The target is 5-carboxymethyl-2-hydroxymuconate Delta-isomerase from Alphaproteobacteria.

Target sequence: MPHITLEYSANLAEAIDVQGAVDALHLAAAGSGLFDIGAIRTRAARREQYRVGDGDPANGFVQVIARFREGRDPAQVEALGEALFASLNTALARAYDTHPLAVTLELHEITQRTFRRNTVKDRNG

Starting antibody Fv: VH: QVQLQQPGADLVRPGVSVKLSCKASGYTFTSYQMNWVKQRPGQGLEWIGMIKPWNSRIRLSQKFKDKATLTVDKSSSTAYMQLSSPTSEDSAVYYCARFDYKKDALSYWGQGTLVTVSA VL: DIVLTQSPASLTVSLGQRATISCRASKSVKFNKDNYLEWYQQKPGQPPKLLIYRASNLESGIPARFSGSGSRTDFTLTINPVEADDVATYYCQQDVEAPYTFGGGTKLEIK

Predicted starting complex, target first:
């Protein structure tokens, strides 16, 4: 059920291996022990319209939002955030060298009021 | 228009540290990394290092780790490179060059400062 | 450190002919979709001038007779046709990872 979204300003498209970043965040979440990997959905969104700080075109942003169900141990949630942020910063190494960046990871705990059907696990049966 | 101004020459005594300047104009100084390049007479280009003016962090070639110190003064839009304990091997032209993030290349170069280390 | 090996070290061509300069990297300079390899021209007493960025993109104001090609570790700068104004030393540089090393240079002369 966890959903992880990486948003980034379009000026970073050359400076980030975006699919590699998506893959790294996905595997970091899977390695947390909090989620079944079959339930994790990780994606990126490129933002063509943006303004960062003073508006200089060189300024970029990256935001990652991880959304998952409430009720988990706070220490495990903190450890997940640390793992995700470490993976993110590794993926952004080149971007940090080429652009001034605003980088944020947010963890959003959501309620049990969800409606789901997951056939990704059903493709063999 | 982007300009990088460097003094044309600097005569330096052996062992006396020298601080080379590169004054930037025509762009937002704090938004673009500044690179430094060495060229000995009749020889090739050698990358020294770069500084990110927005946070003052640097990368240096290992060869220059104990030789060069990179700094910036944001208020004057000026990048500096200090050469410690100069020897004759440090006699060279030193260029500053601004990185262009759209091209991932050094699009703008100063005219270079000729450093001559003499007795 | 990524070592860039240029060949030949010196090249003499006739006006109107093709000049080909090679740059070989000790490690791939590809990141994401692009190869982070630049070509610069330097005339005596002048700073280097950007010709080609990211292996194959022509810098604004550079004549179309200059072109770059290659991928990963093997790159070529081609000048066709060579003109008198092209007498210079040519350098490749990689900026995929620090230190952002240069090749040793290739001196082009007209016979």
């Amino acid at each position: 059920m966890p959903h992880i979204t990486l948003e980034y300003s379009a000026n970073l498209a050359e400076a980030i291996d975006v699919q590699g970043a998506v893959d790294a965040l996905h595997l970091a979440a899977a390695g947390s022990g909090l989620f079944d990997i079959g339930a994790i959905r990780t994606r990126a969104a490129r933002r063509e319209q943006y303004r960062v700080g003073d508006g200089d075109p060189a300024n970029g942003f990256v935001q990652v939002i991880a959304r998952f169900r409430e009720g988990r141990d706070p220490a495990q949630v903190e450890a997940l955030g640390e793992a995700l942020f470490a993976s993110l910063n590794t993926a952004l190494a080149r971007a940090y060298d080429t652009h001034p960046l605003a980088v944020t990871l947010e963890l959003h705990e959501i309620t049990q009021r969800t409606f789901r059907r997951n056939t990704v696990k059903d493709r063999n049966g | 228009q982007v300009q990088l101004q460097q003094p044309g020459a600097d005569l330096v005594r052996p062992g006396v540290s020298v601080k080379l300047s590169c004054k930037a104009s025509g762009y937002t100084f704090t938004s673009y990394q500044m690179n430094w390049v060495k060229q000995r007479p009749g020889q090739g280009l050698e990358w020294i290092g770069m500084i990110k003016p927005w946070n003052s962090r640097i990368r240096l070639s290992q060869k220059f780790k104990d030789k060069a110190t990179l700094t910036v003064d944001k208020s004057s839009s000026t990048a500096y490179m200090q050469l410690s304990s100069p020897t004759s091997e440090d006699s060279a032209v030193y260029y500053c060059a601004r990185f262009d993030y759209k091209k991932d290349a050094l699009s703008y170069w100063g005219q270079g400062t000729l450093v001559t280390v003499s007795a | 450190d990524i070592v860039l090996t240029q060949s030949p070290a010196s090249l003499t061509v006739s006006l109107g002919q093709r000049a080909t300069i090679s740059c070989r990297a000790s490690k791939s300079v590809k990141f994401n979709k692009d190869n982070y390899l630049e070509w610069y021209q330097q005339k005596p007493g002048q700073p280097p001038k950007l010709l080609i960025y990211r292996a194959s993109n022509l810098e604004s104001g550079i004549p179309a007779r200059f072109s770059g090609s290659g991928s990963r570790t093997d790159f070529t700068l081609t000048i066709n046709p060579v003109e008198a104004d092209d007498v210079a030393t040519y350098y490749c540089q990689q900026d995929v990872e620090a230190p952002y090393t240069f090749g040793g240079g290739t001196k082009l002369e007209i016979k």

All structures and binding effects here are model predictions, and experiments might show something different.

## Design 1

The swaps are H:Q33N and L:A98L (H: and L: mark the binder's heavy and light chains, each numbered sequentially; target residues have no prefix). H:Q33 hydrogen-bonds to the D97 backbone, while L:A98 has no stable target contact. Is this an improvement or a regression in binding?

Prediction: An improvement, and this becomes the working design. H:N33 keeps the bond and L:L98 grazes D97, although H:T28 loses its bond to D56. The shorter amide or the larger hydrophobic side chain may fit better around D97.

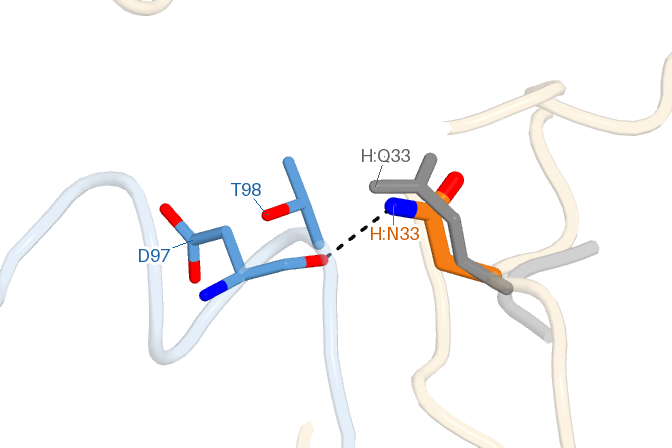
H:Q33N beside D97 and T98, with the old side chain gray, the new one orange and target residues blue. Throughout, dashed lines are the polar contacts of just the one model drawn; some don't hold up in repeat predictions, and the text doesn't count them.

## Design 2

H:W54 lies against D97 through P100, H:R59 forms a salt bridge with D97, and H:Y101 bonds to the A58 backbone and touches H99. True or false: H:W54L, H:R59Y and H:Y101F together would cost some binding.

Prediction: True, a great deal. No reliable bound arrangement emerges. Removing a broad ring, a positive charge and a hydroxyl at once may strip away too much support.

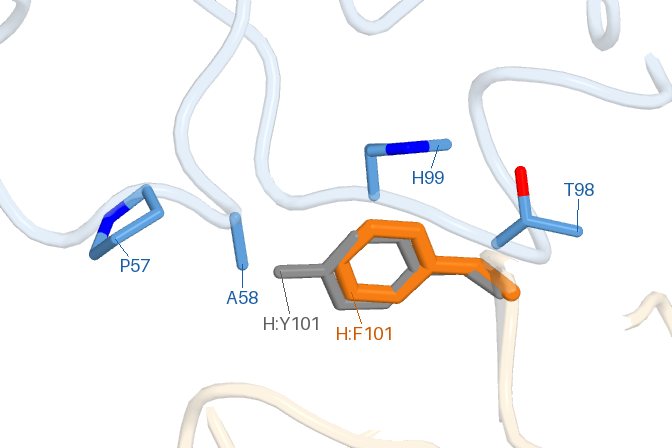
H:Y101F near P57, A58 and H99, overlaid on the working design's pose.

## Design 3

H:T28 grazes D56, H:Y101 engages A58 and H99, and L:L98 brushes D97. Do H:T28E, H:Y101L and L:L98A make a weaker binder?

Prediction: Yes, weaker. H:E28 puts a negative charge near D56, H:L101 still packs but loses the backbone bond, and L:A98 falls short of D97. Salt bridges to R94 also disappear. Repulsion or the missing tyrosine may explain the decline.

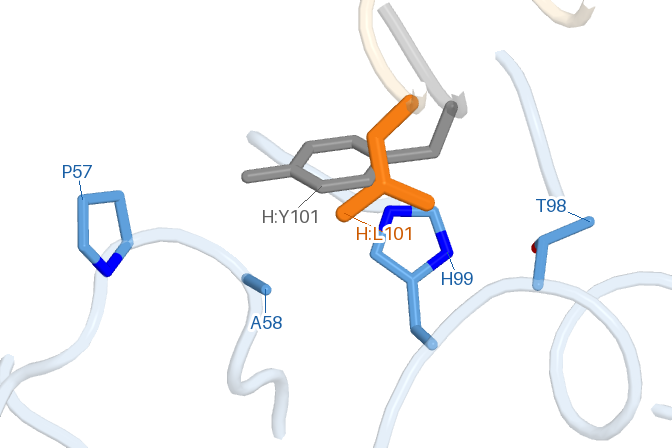
H:Y101L beside A58, T98 and H99.

## Design 4

H:F99 rests on T98, H:D104 pairs with the charge of R94, and L:L98 brushes D97. Do H:F99I, H:D104Q and L:L98I bring an improvement or a regression?

Prediction: Neither; binding is on par, and the working design stays. The isoleucines preserve the old contacts. H:Q104 bonds to R94 and touches E14 and A15, while backbone bonds elsewhere come and go. Gains and losses may cancel.

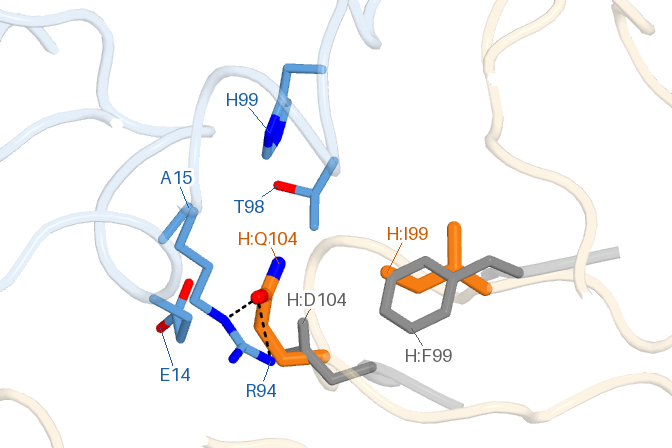
H:D104Q and H:F99I among E14, A15, R94 and T98.

## Design 5

H:D104 forms a salt bridge with R94, while L:Y36 leans on R94 and bonds to the E14 backbone. True or false: H:D104N with L:Y36F would cost some binding.

Prediction: False; it gains binding and becomes the working design. H:N104 hydrogen-bonds to R94, and L:F36 keeps the packing without the E14 bond. L:D95 also loses its salt bridge to R94. The contacts do not explain the gain, though less polar groups may be cheaper to bury away from water.

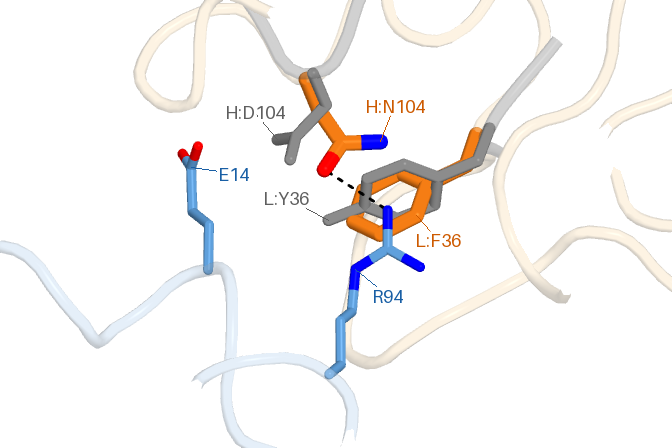
L:Y36F and H:D104N beside E14 and R94.

## Design 6

H:S31 hydrogen-bonds to D56, and H:K52 forms a salt bridge with D97. Do H:S31D and H:K52R weaken the binder?

Prediction: Yes, greatly, and its placement on the target becomes uncertain. Aspartate may repel D56, and arginine, though still positive, may not fit where lysine does.

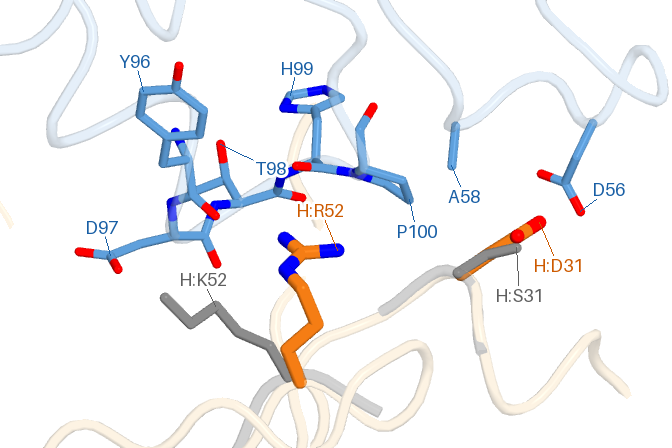
H:K52R and H:S31D near D56 and D97, overlaid on the working design's pose.

## Design 7

H:S31 bonds to D56, while H:Y101 bonds to the A58 backbone and lies against A58 and H99. Is H:S31H with H:Y101Q an improvement or a regression?

Prediction: A large regression. H:H31 bonds to D54 and N59, and H:Q101 bonds to the T98 backbone while still touching H99. These new bonds apparently cannot replace serine's fit at D56, tyrosine's hold on A58, or both.

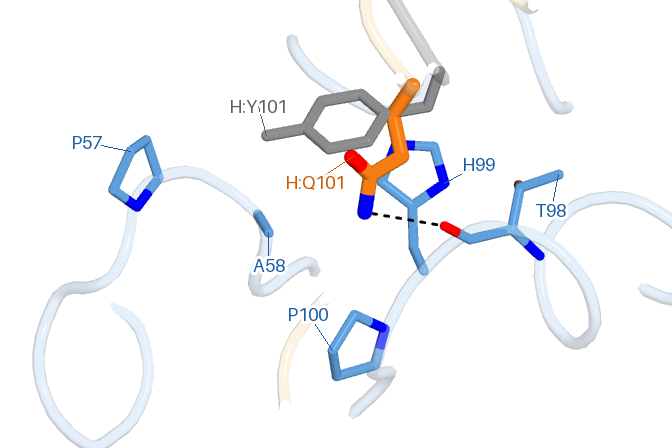
H:Y101Q beside A58, T98 and H99.

## Design 8

H:N33 bonds to the backbone of D97, and H:R59 pairs with its charge. True or false: H:N33S with H:R59P would sacrifice binding.

Prediction: True, much is lost, and no dependable complex emerges. Serine may be too short to reach D97, while proline removes the charge and could distort the binder's backbone.

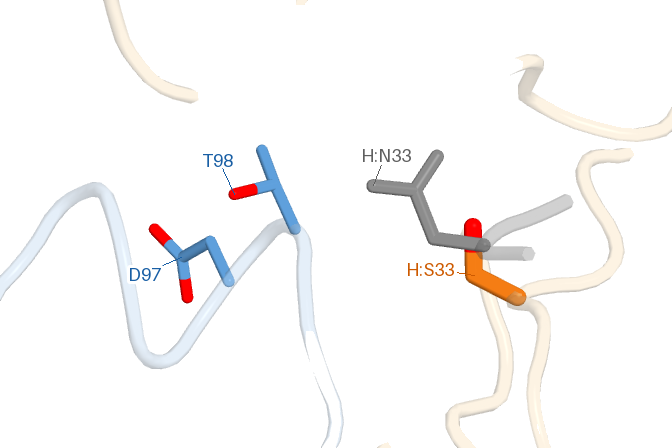
H:N33S beside D97 and T98.

## Design 9

H:S31 bonds to D56, and L:E97 only skims R94. Do H:S31W and L:E97Q make a weaker binder?

Prediction: Yes, far weaker, with contacts too uncertain to read. Tryptophan may crowd the D56 loop, although losing a negative charge near R94 could also contribute.

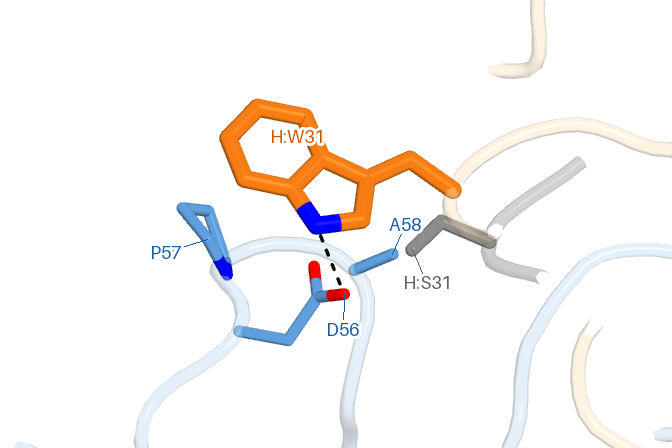
H:S31W beside D56, P57 and A58.

## Design 10

H:R59 touches D97 and forms a salt bridge with it, while H:N104 bonds to R94. Is H:R59K with H:N104F an improvement or a regression?

Prediction: Neither; it matches the working design and is not carried forward. H:K59 keeps the salt bridge, suggesting that either positive side chain can serve. H:F104 spreads over E14, A15, R94 and T98, perhaps offsetting lost hydrogen bonds to R94.

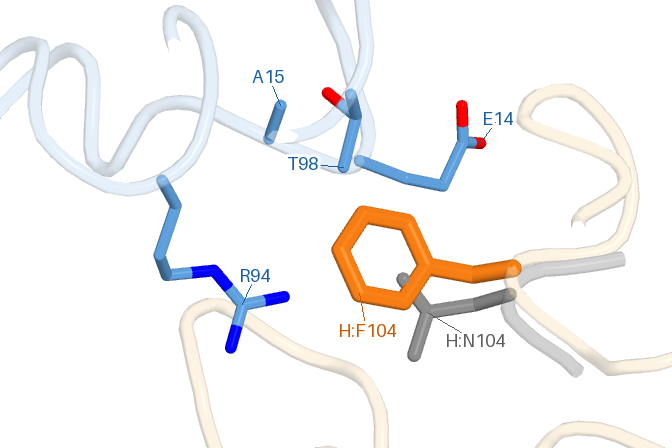
H:N104F among E14, A15, R94 and T98.

## Design 11

H:S31 bonds to D56, and H:W54 covers D97 through P100. True or false: H:S31F with H:W54E would cost some binding.

Prediction: True, and the loss is large. The binder finds no convincing position. Glutamate probably forfeits tryptophan's packing while bringing like charge toward D97, and phenylalanine may be too bulky beside D56.

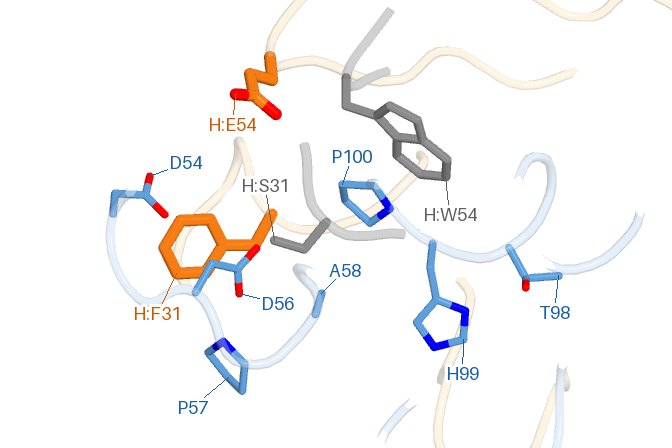
H:S31F and H:W54E near D56, H99 and P100.

## Design 12

H:R59 pairs with D97, while the H:N104 side chain and L:V96 backbone bond to R94. Do H:R59Y, H:N104R and L:V96T weaken the binder?

Prediction: Yes, it is weaker. L:T96 keeps the backbone bond, but H:Y59 loses hold of D97. H:R104 touches E14 and bonds to T98, yet sits close to the positive R94. The lost salt bridge and this repulsion are plausible causes.

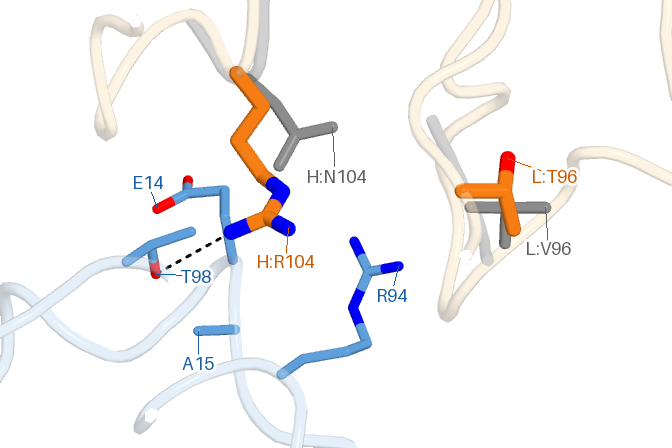
H:N104R and L:V96T near E14, R94 and T98.

## Design 13

H:N33 bonds to the D97 backbone, H:N104 bonds to R94, and L:L98 grazes D97. Do H:N33K, H:N104D and L:L98N bring an improvement or a regression?

Prediction: A regression. H:K33 adds a salt bridge to D97, L:N98 bonds to D97, and H:D104 pairs with R94. However, H:K52 loses its bridge to D97 and H:W54 its packing there, so the newcomers may simply displace established partners. The returning charge at H:104 could also hurt.

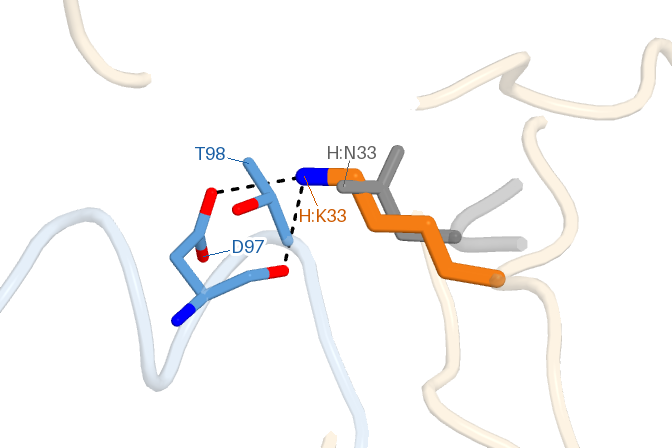
H:N33K beside D97 and T98.

## Design 14

The H:N104 side chain and L:D95 backbone bond to R94, while H:L106 makes no lasting target contact. True or false: H:N104Q, H:L106I and L:D95N would cost some binding.

Prediction: False; binding improves, giving a new working design. H:Q104 keeps the R94 bond and reaches E14, A15 and T98. L:N95 adds a bond to R94, while L:V96 loses its own. Neutral amides seem to suit this patch, but H:Q104 also appears in design 4 without a net gain, so it cannot take sole credit.

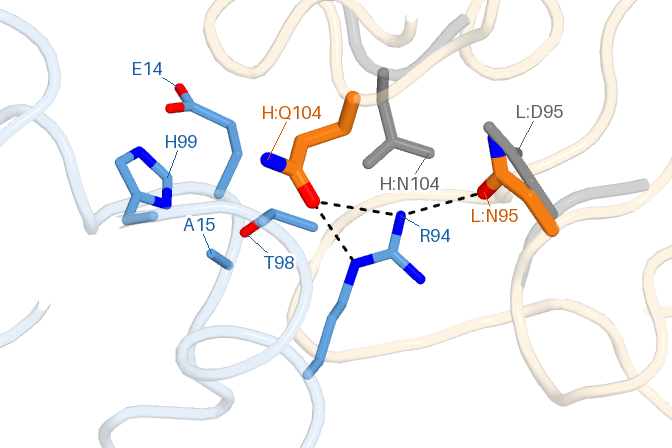
H:N104Q and L:D95N among E14, A15, R94 and T98.

## Design 15

H:Q104 and L:N95 both bond to R94, and H:Q104 also nestles against E14, A15 and T98. Do H:Q104H and L:N95Q make a weaker binder?

Prediction: Yes, weaker. H:H104 keeps the bond but loses the packing, L:Q95 only skims R94, and L:F36 no longer rests on it. Length and shape appear to matter here alongside polarity.

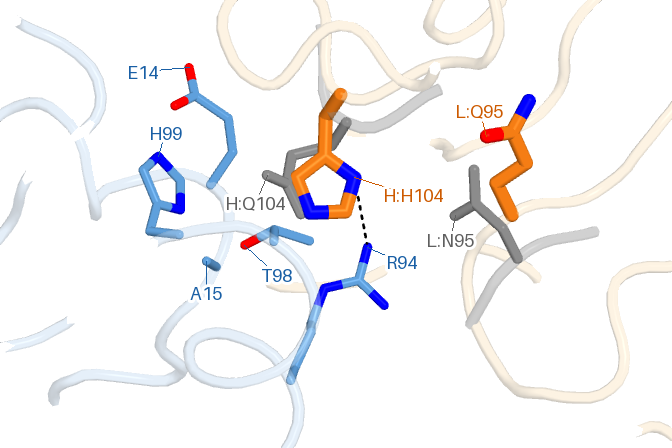
H:Q104H and L:N95Q among E14, A15, R94 and T98.

## Design 16

H:W54 covers D97 through P100, while H:Y101 touches P57, A58 and H99 and bonds to the A58 backbone. Is H:W54L with H:Y101W an improvement or a regression?

Prediction: A large regression. H:L54 touches only P100, and H:W101 reaches N11 but loses the A58 bond. H:K52 trades its D97 salt bridge for backbone bonds to Y96 and H99. A loosened grip around D97 is a likely contributor, though neither swap is tested alone.

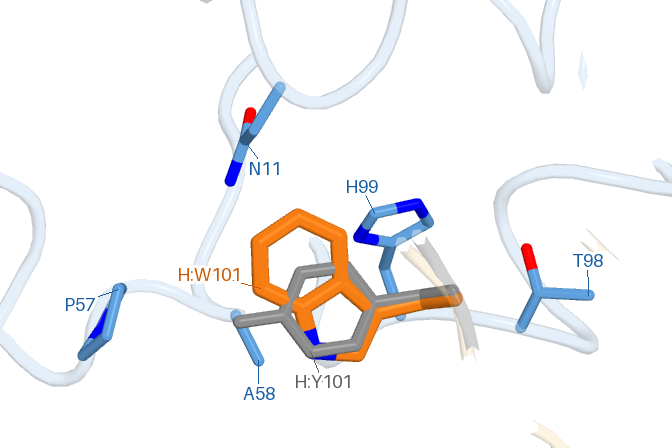
H:Y101W beside N11, P57, A58 and H99.

## Design 17

L:D34 grazes E14, L:N57 has no consistent target contact, and L:L98 brushes D97. True or false: L:D34H, L:N57I and L:L98F would cost some binding.

Prediction: False; binding is retained, and the working design stays. L:H34 settles against E14 and L:F98 against D97, while L:I57 remains unengaged. L:R54 gains a salt bridge to E14, but H:R59 loses its packing against D97. The added contacts may be worth little, or be offset by that loss.

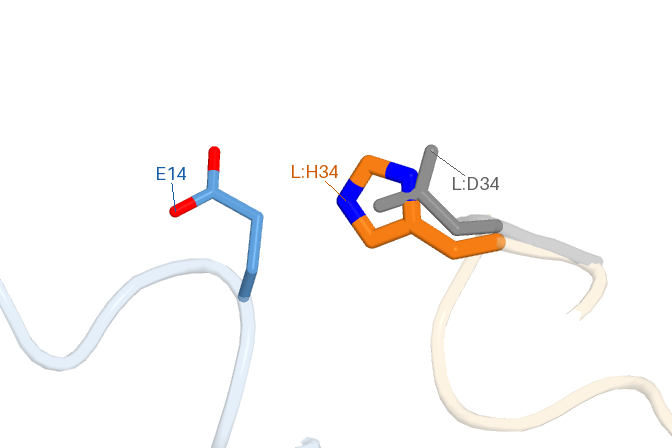
L:D34H beside E14.

## What the target wants

Design 14 is the best overall, predicted to bind far better than the start. It carries H:Q33N, H:D104Q, H:L106I, L:Y36F, L:D95N and L:A98L.

Final sequence: VH: QVQLQQPGADLVRPGVSVKLSCKASGYTFTSYNMNWVKQRPGQGLEWIGMIKPWNSRIRLSQKFKDKATLTVDKSSSTAYMQLSSPTSEDSAVYYCARFDYKKQAISYWGQGTLVTVSA VL: DIVLTQSPASLTVSLGQRATISCRASKSVKFNKDNFLEWYQQKPGQPPKLLIYRASNLESGIPARFSGSGSRTDFTLTINPVEADDVATYYCQQNVELPYTFGGGTKLEIK

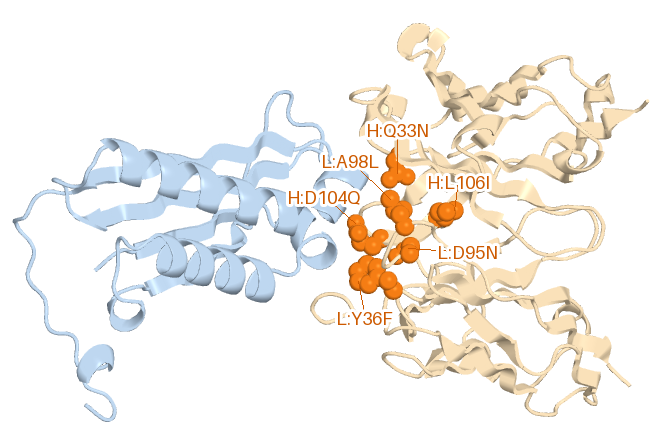
The final complex, with the target pale blue, the binder pale orange and side chains that differ from the start as orange spheres.

Because swaps always come in groups, preferences at single positions are inferences. Around D97 through P100, the predictions favor lysine at H:52, a positive side chain at H:59, asparagine at H:33 and tryptophan's broad ring at H:54, with hydrophobic residues at H:99 and L:98. Along the D56 to A58 loop, they favor small, polar serine at H:31 and tyrosine, with both ring and hydroxyl, at H:101.

Around R94, they favor well-fitting neutral groups over salt bridges: glutamine at H:104, asparagine at L:95 and phenylalanine at L:36. L:F31 and L:N32 hold the neighboring A13 to D17 stretch in the model, but are never varied.

The predictions argue against bulk at H:31, shrinking H:W54, acidic residues beside D56, positive charge beside R94, and extra partners for D97 that displace those already there.